# Variants of a minibinder against ribosomal protein S18-alanine N-acetyltransferase

The target is ribosomal protein S18-alanine N-acetyltransferase from Thalassospira.

Target sequence: MTPPNPSDGSSDSDAPNIEVVPLTPAFASVASALHAKGFDDAWDSDAIIRLLDVPGAFGILAYRPGDTSKNAEDQPLGFVLVQAVLDEAEINTITVAPDARRMGVGRALLKAVEERLQQADVNRILLEVAVDNDAAIALYQQHGFAEVGRRKGYYARQGGDKIDALVLERLL

Starting binder sequence: SEKRKKFLKKLKEKLEELIEENKDDPQKAFREVRHIYIKAVSGEEIDFDGVIGKLPSQNEELFKIFDEAFEKVMKLFQ

Predicted structure:
Amino acid sequence: MTPPNPSDGSSDSDAPNIEVVPLTPAFASVASALHAKGFDDAWDSDAIIRLLDVPGAFGILAYRPGDTSKNAEDQPLGFVLVQAVLDEAEINTITVAPDARRMGVGRALLKAVEERLQQADVNRILLEVAVDNDAAIALYQQHGFAEVGRRKGYYARQGGDKIDALVLERLL
Amino acid sequence: SEKRKKFLKKLKEKLEELIEENKDDPQKAFREVRHIYIKAVSGEEIDFDGVIGKLPSQNEELFKIFDEAFEKVMKLFQ
């Protein structure tokens, strides 16, 4: 056990260290593994690669850098897939590993998306989210997204039941 | 297979209809094509008027159909 750093009064680092990088096809298997942690119908790595090939697509991967002094390797935390065409973008997914929730990963991903889209003169972001995805809805609303529409019965469930999707929008 | 060929034909017809129906709203055309594409690459079942299909994510003909659809959609932005 390494003793606390005595050099100053801030030796502990309580804030998560979250870094972001472009989600390239080389990271598709990492994104797929993250997606599988949160979804029964997870996207495989080929699906991720194909989504990155859609016109205007980009992704961002969030991770916690490793610390060799603590024998810790880089830890993938989440990712986002976005498609931007002209002045409009759409978020396809924002996925945060269950064991990385409440660390600000979703916020970090959305901030990185916003910065990239503002550089591209995009002025609105859209997405569709199941009405029962409370965590995603809360994250989006905290970041300035507002409901602008609703698609009745957009998602099919077993048993013939359907669930609505909210259409959310943020102006940049 | 004949079931796969029937599904791919119906998919192509549906994509062409969506693009034509939305030719005056290119961003909506893009969103509708992309929605179907996401379902296809994720392996979800797609139902086109009772023709139910699910294709492997590595089906080259499937992706060629979508490449052509996205190319048509991108031309609407010009």

All structures here are predicted, and every statement about binding rests on their computed interface scores, not on measurement.

## Variant 1: F77→Y

This mutation adds a hydroxyl to F77 in binder helix 3. The starting design cannot be placed reliably on the target, so its contacts are unknown. Predicted binding is about the same, and the start remains the current lead. The variant's placement is also uncertain.

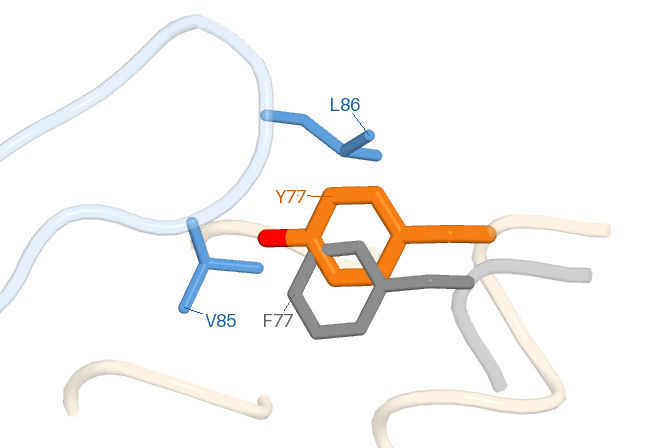
Binder F77→Y near target V85 and L86, with the old side chain in gray, the new one in orange and target residues in blue. Here and below, any dashes link polar atoms that lie close in one sampled model; only those that persist from model to model count as bonds in the text.

## Variant 2: S57→T

S57, a binder loop residue with no assignable partner, becomes threonine, keeping its hydroxyl and gaining a methyl group. The score hardly moves, and the mutation is set aside. No dependable binding mode emerges.

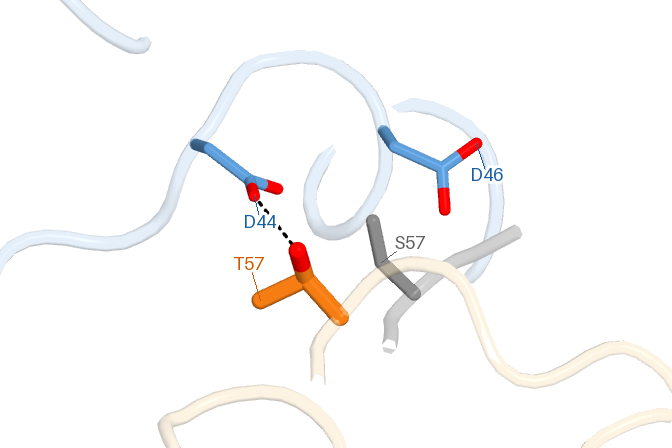
Binder S57→T with target D44 and D46.

## Variant 3: Q27→R

In binder helix 2, a positively charged arginine replaces neutral Q27, whose contacts are undefined. The variant scores level with the current lead and is not retained. Its position is too uncertain to say whether the new charge finds a partner.

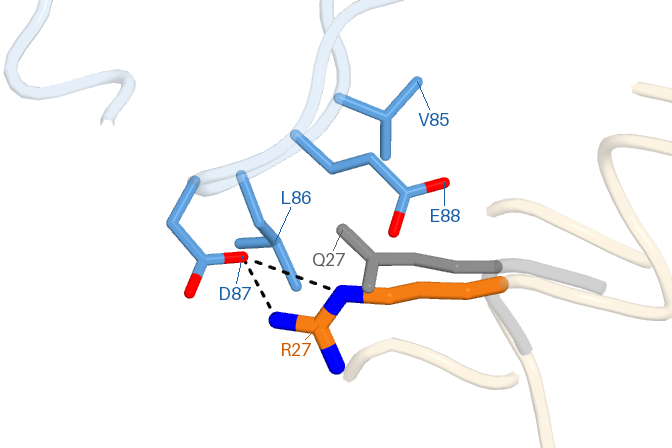
Binder Q27→R beside target V85, L86, D87 and E88.

## Variant 4: R31→P

Proline replaces R31, another helix 2 residue without established contacts. This variant is predicted to bind worse and is dropped. There is still no reliable interface to inspect, but proline lacks a backbone amide hydrogen and may disrupt the helix.

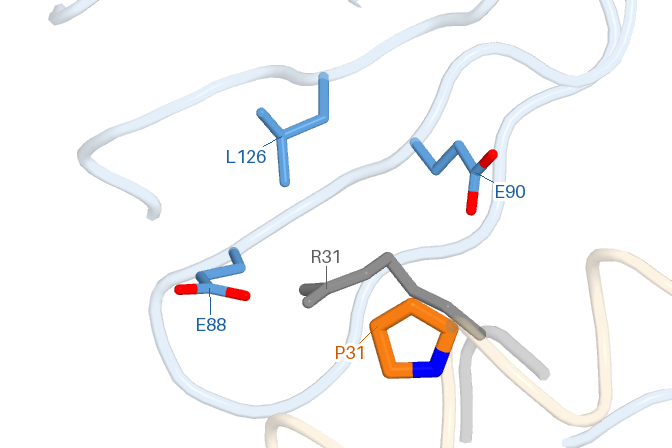
Binder R31→P with target E88, E90 and L126.

## Variant 5: E32→D and S42→W

Two mutations in helix 2 shorten the acidic E32 and turn the small S42 into a bulky aromatic. Neither original residue has a known partner. The pair is inferior by the score, so the current lead stands. With the complex still unresolved, the loss cannot be traced to either side chain.

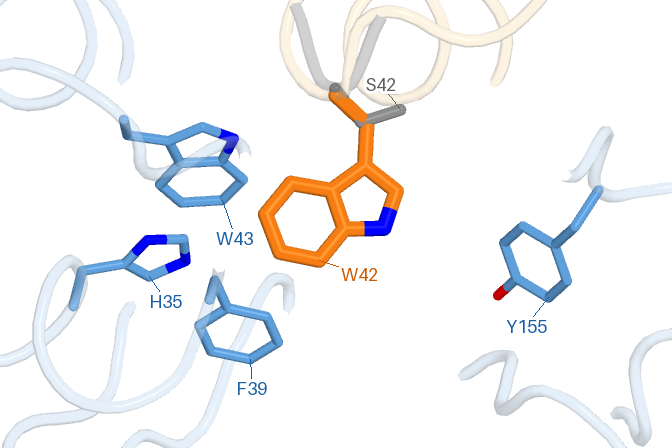
Binder S42→W near target H35, F39, W43 and Y155, with the old binder superimposed on the new pose.

## Variant 6: Y37→I and I38→T

Neighbors Y37 and I38 in helix 2, both with undetermined contacts, become isoleucine and threonine. Together the mutations are predicted to diminish binding and are discarded. The binder again lacks a clear placement. Both changes remove nonpolar surface, which might matter, but no contacts confirm this.

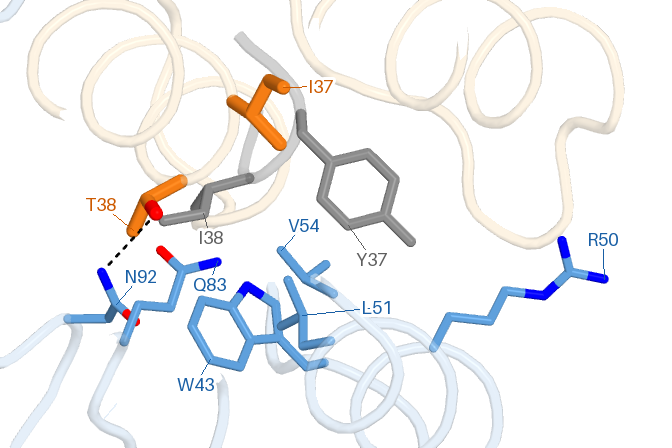
Binder Y37→I and I38→T with target W43, R50, L51, V54, Q83 and N92.

## Variant 7: I38→V and F77→V

Valine replaces both I38 in helix 2 and F77 in helix 3, neither of which has defined contacts. Predicted binding is essentially unchanged, and the pair is not kept. Since neither design docks convincingly, the tie says little about the side-chain size these positions prefer.

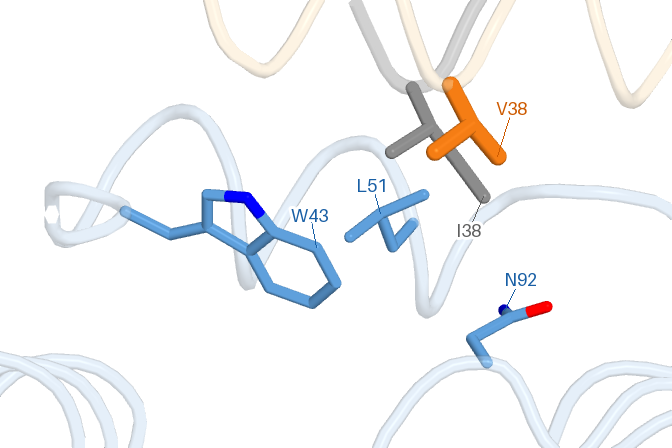
Binder I38→V with target W43, L51 and N92.

## Variant 8: R34→M and F77→I

R34 in helix 2 becomes an uncharged methionine, and F77 in helix 3 becomes isoleucine. The partners of both original residues are unknown. The variant is predicted to bind far better and becomes the current lead.

The binder now has a defined position, with M34 against target V54 and Q83, and I77 against target V85 and L86. A plausible explanation is that methionine suits a partly nonpolar site where burying arginine's charge would be costly. The mutations arrive together, however, so their contributions are not separated.

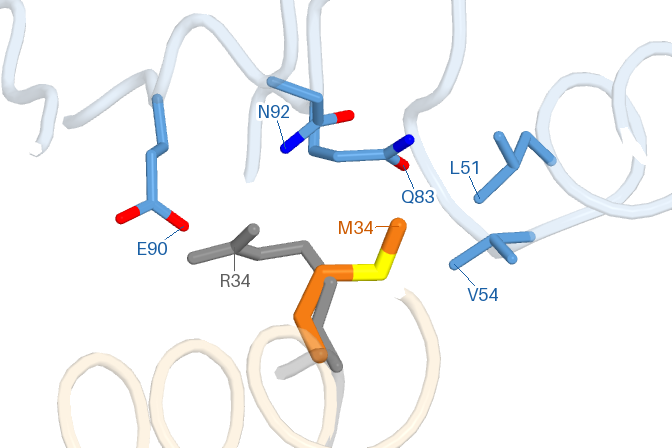
Binder R34→M among target L51, V54, Q83, E90 and N92.

## Variant 9: F63→V and F70→L

Two aromatic residues of binder helix 3 become smaller aliphatic ones: F63, which rests on target R50, and F70, which rests on target V54. The score is comparable to that of the current lead, which stays in place.

V63 and L70 keep those same partners, suggesting that neither contact requires a ring. Elsewhere, binder S57 comes to touch target A47, while binder R31 stops packing against target E88.

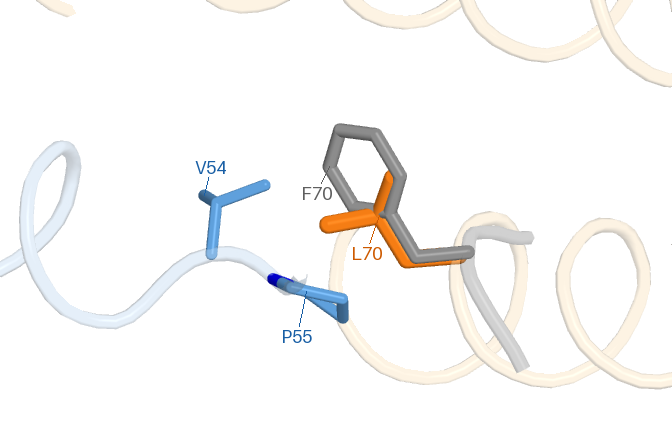
Binder F70→L beside target V54 and P55.

## Variant 10: S42→V and F70→L

Binder S42, which only grazes target D41 and W43, becomes valine, while F70, lying against target V54, becomes leucine. No appreciable change in binding is predicted, and neither mutation is carried forward.

V42 settles against target W43, but L70 has no consistent target contact, and binder F30 loses its contact with target Q83. The gain and losses may offset one another, or each may be minor.

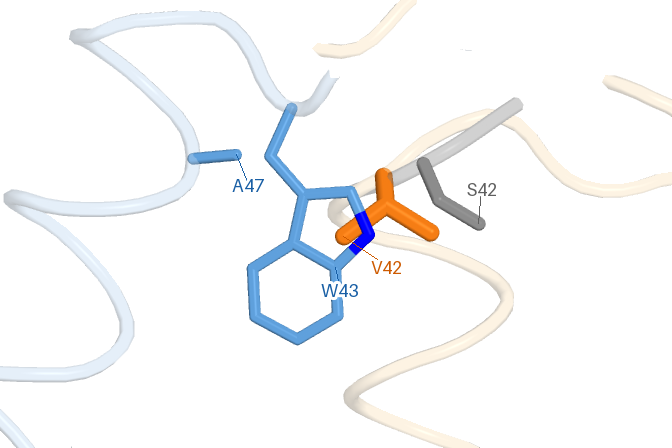
Binder S42→V with target W43 and A47.

## Variant 11: L18→F

L18 in binder helix 1 makes no persistent contact with the target and is replaced by the larger phenylalanine. This single mutation is predicted to boost binding, and the variant becomes the current lead.

F18 has no regular target partner either, and binder R31 ceases to pack against target E90, so the contacts do not explain the gain. The ring may improve packing within the binder and so support the helices that face the target.

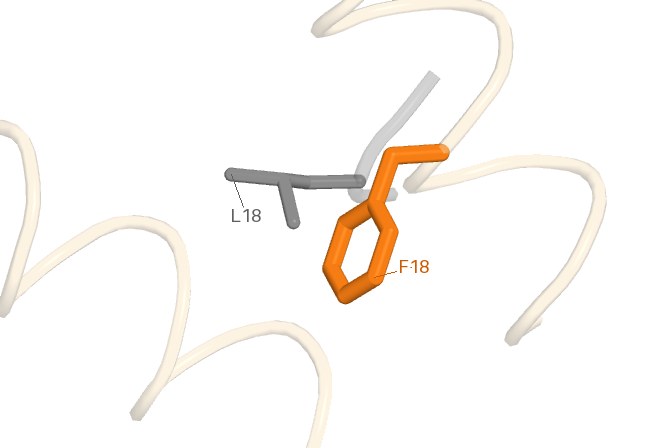
Binder L18→F, with no target residue close enough to be drawn.

## Variant 12: Y37→W and F70→L

Tryptophan replaces binder Y37, which lies across target R50, L51 and V54. Leucine replaces F70, which in the current lead touches target V54 and P55. By the score the combination is inferior, and it is not adopted.

W37 keeps target L51 and V54 but loses R50, and L70 keeps only V54. Binder V41 shifts from target R50 and L51 to W43, while binder I38 gains target W43 and L51. The larger indole may displace helix 2. F70→L appears in two earlier neutral pairs, which fits that reading, but Y37→W is not tested alone.

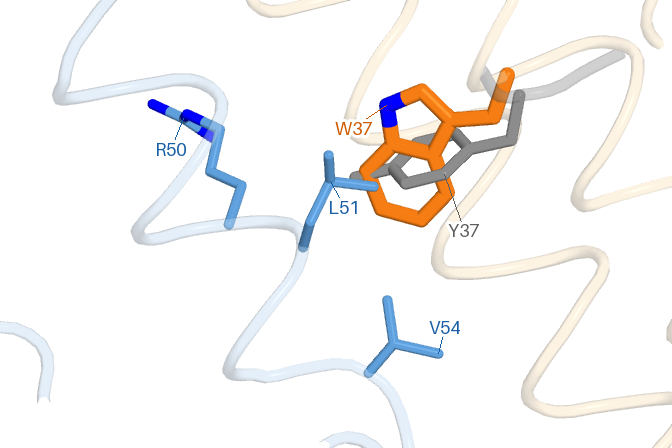
Binder Y37→W with target R50, L51 and V54.

## Variant 13: F30→S and M34→Y

In helix 2, F30 contacts target V54, Q83 and V85 and becomes serine. One turn away, M34 contacts target V54 and Q83 and becomes tyrosine. The variant is superior by the score, and both mutations pass into the current lead.

S30 forms a hydrogen bond with target Q83. Y34 forms one with the backbone of target L51 and nestles among L51, V54, A57, L81, Q83 and N92. Tyrosine plausibly suits this pocket because its ring covers nonpolar surface while its hydroxyl finds a polar partner. The small serine may make room for it, though neither mutation is isolated.

Nearby, binder Q27 gains contact with target V85, and binder R31 moves its packing from target E88 to E90. The predicted gain comes even though binder H35 loses hydrogen bonds to target E128 and R151, and binder E32 approaches the similarly charged target E128.

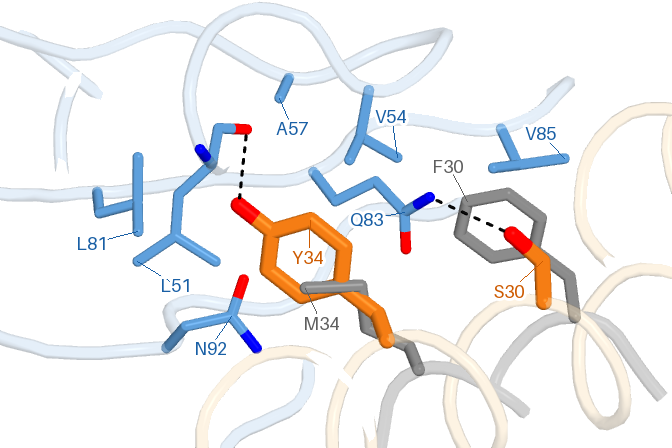
Binder F30→S and M34→Y with target L51, V54, A57, L81, Q83, V85 and N92.

## Variant 14: F63→A

Binder F63, whose ring leans on target R50, is cut back to alanine. The variant is predicted to bind about as well as the current lead, which is retained. A63 makes only a glancing contact with R50. As with valine at this position, the result suggests that the ring contributes little.

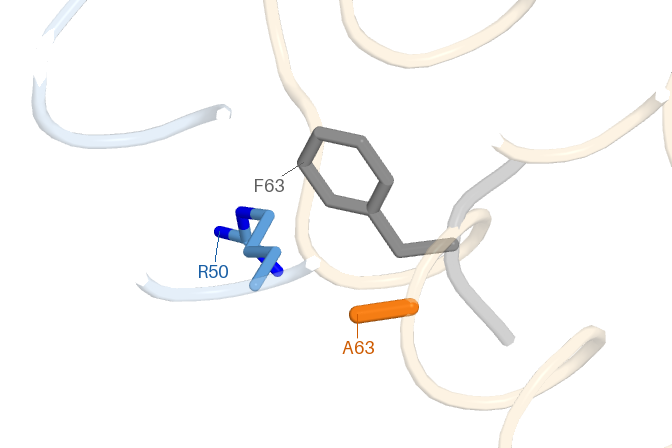
Binder F63→A next to target R50.

## Variant 15: Y34→I and F70→N

Isoleucine replaces binder Y34, which occupies the pocket around target L51 and bonds to its backbone. Asparagine replaces F70, which covers target V54 and P55. Binding is predicted to be worse, and the current lead is unchanged.

I34 reaches only target L51 and Q83 and cannot make the side-chain hydrogen bond, while N70 touches only V54. Binder H35 loses its hydrogen bond to target Y154, and binder Y37 loses target V54. In exchange, binder K39 packs against target Y154 and bonds to its backbone, binder V41 meets target W43, and binder E32 moves away from target E128. An underfilled pocket and a polar amide on a nonpolar patch could each account for the decline.

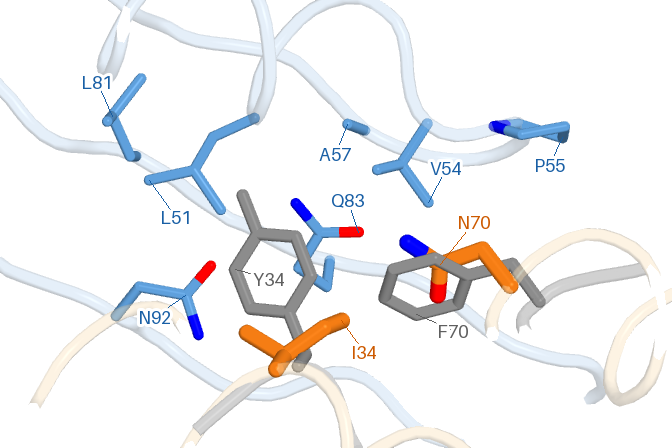
Binder Y34→I and F70→N with target L51, V54, P55, A57, L81, Q83 and N92.

## Variant 16: S42→V

Binder S42, which now just brushes target W43, becomes valine with no accompanying mutation. The score shows no real difference, so serine stays. V42 makes fuller contact with W43, as in variant 10, but this extra nonpolar packing appears to add little.

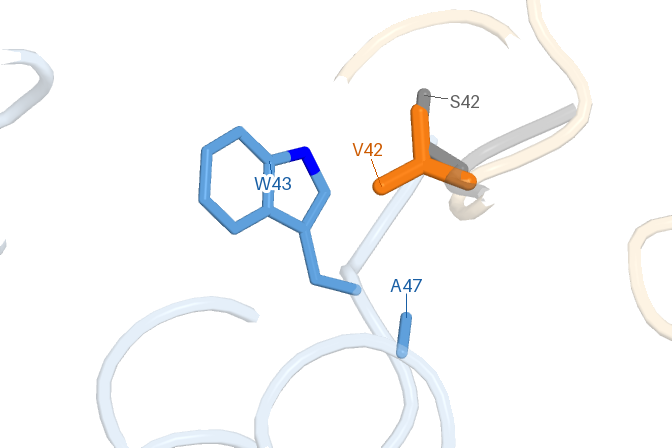
Binder S42→V beside target W43 and A47.

## Variant 17: H35→K and I77→F

H35 in binder helix 2 forms hydrogen bonds with target E90 and Y154 and rests against E90. It becomes lysine, while I77, on target V85 and L86, returns to phenylalanine. Predicted binding holds steady, and the pair is not taken up.

K35 lies against target E90 and E128 and forms salt bridges with both, but also sits near the positive target R151. That repulsion and the lost histidine bonds may cancel the benefit. F77 keeps the partners of I77. Binder S42 gains a hydrogen bond to target W43, while binder Q27 loses packing with target V85, and binder Y37 and V41 lose target R50.

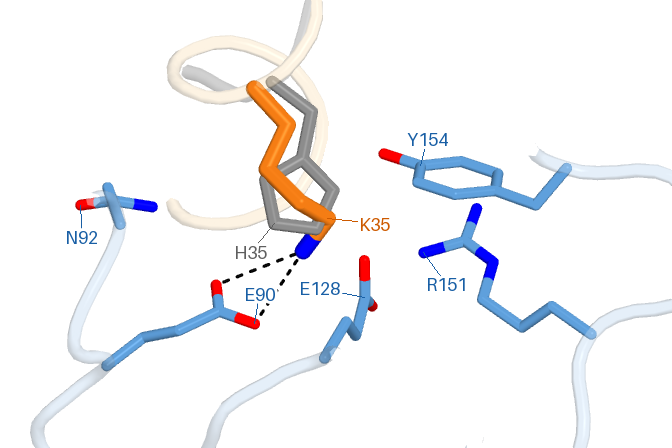
Binder H35→K with target E90, N92, E128, R151 and Y154.

## Final design: L18→F, F30→S, R34→Y and F77→I

Variant 13 is the best design overall and is predicted to bind far better than the start, with a confidently modelled interface. It combines I77 from variant 8 and F18 from variant 11 with its own S30 and Y34.

Final binder sequence: SEKRKKFLKKLKEKLEEFIEENKDDPQKASREVYHIYIKAVSGEEIDFDGVIGKLPSQNEELFKIFDEAFEKVMKLIQ

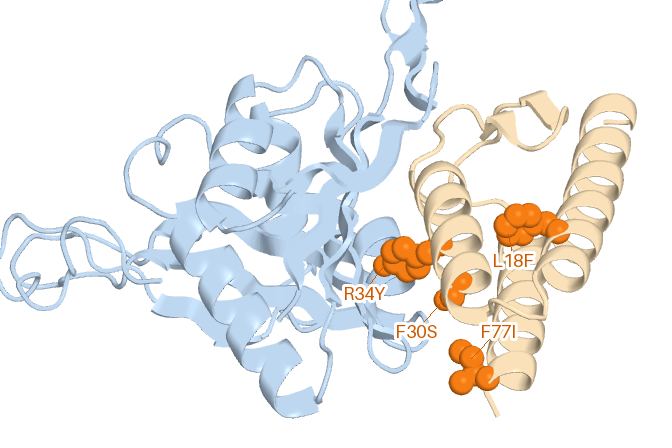
The final complex, with the target in pale blue, the binder in pale orange and side chains that differ from the start as orange spheres.

## What the predictions favor

The predictions favor an interface centered on binder helix 2, with a large, uncharged side chain at position 34. The best combination tried is Y34, filling the pocket between target L51, V54, L81 and Q83 and bonding to the L51 backbone, with a small polar S30 bonding to Q83. Binder Y37, I38 and V41 extend the packing over target W43, A47, R50, L51 and V54.

Helix 3 adds nonpolar cover, with F70 on target V54 and P55, M74 on P55, and I77 on V85 and L86. Leucine at 70 and phenylalanine at 77 each occur in neutral pairs, so exact shape may matter less there. Away from the interface, phenylalanine is preferred to leucine at binder position 18.

Polar contacts border this core. Binder Q27 bonds to target D87 and the V85 backbone, and binder H35 to target E90 and Y154. Binder R31, E32 and D47 form salt bridges with target E88, R151 and K162, respectively. More contacts do not always improve predicted binding: valine at binder position 42 brings no gain, and the ring at 63 appears dispensable.

The predictions disfavor proline at binder position 31. Less certainly, because the evidence comes from paired mutations, they also argue against arginine or isoleucine at 34, replacing Y37 with isoleucine or tryptophan, polar residues at 38 or 70, and combining aspartate at 32 with tryptophan at 42.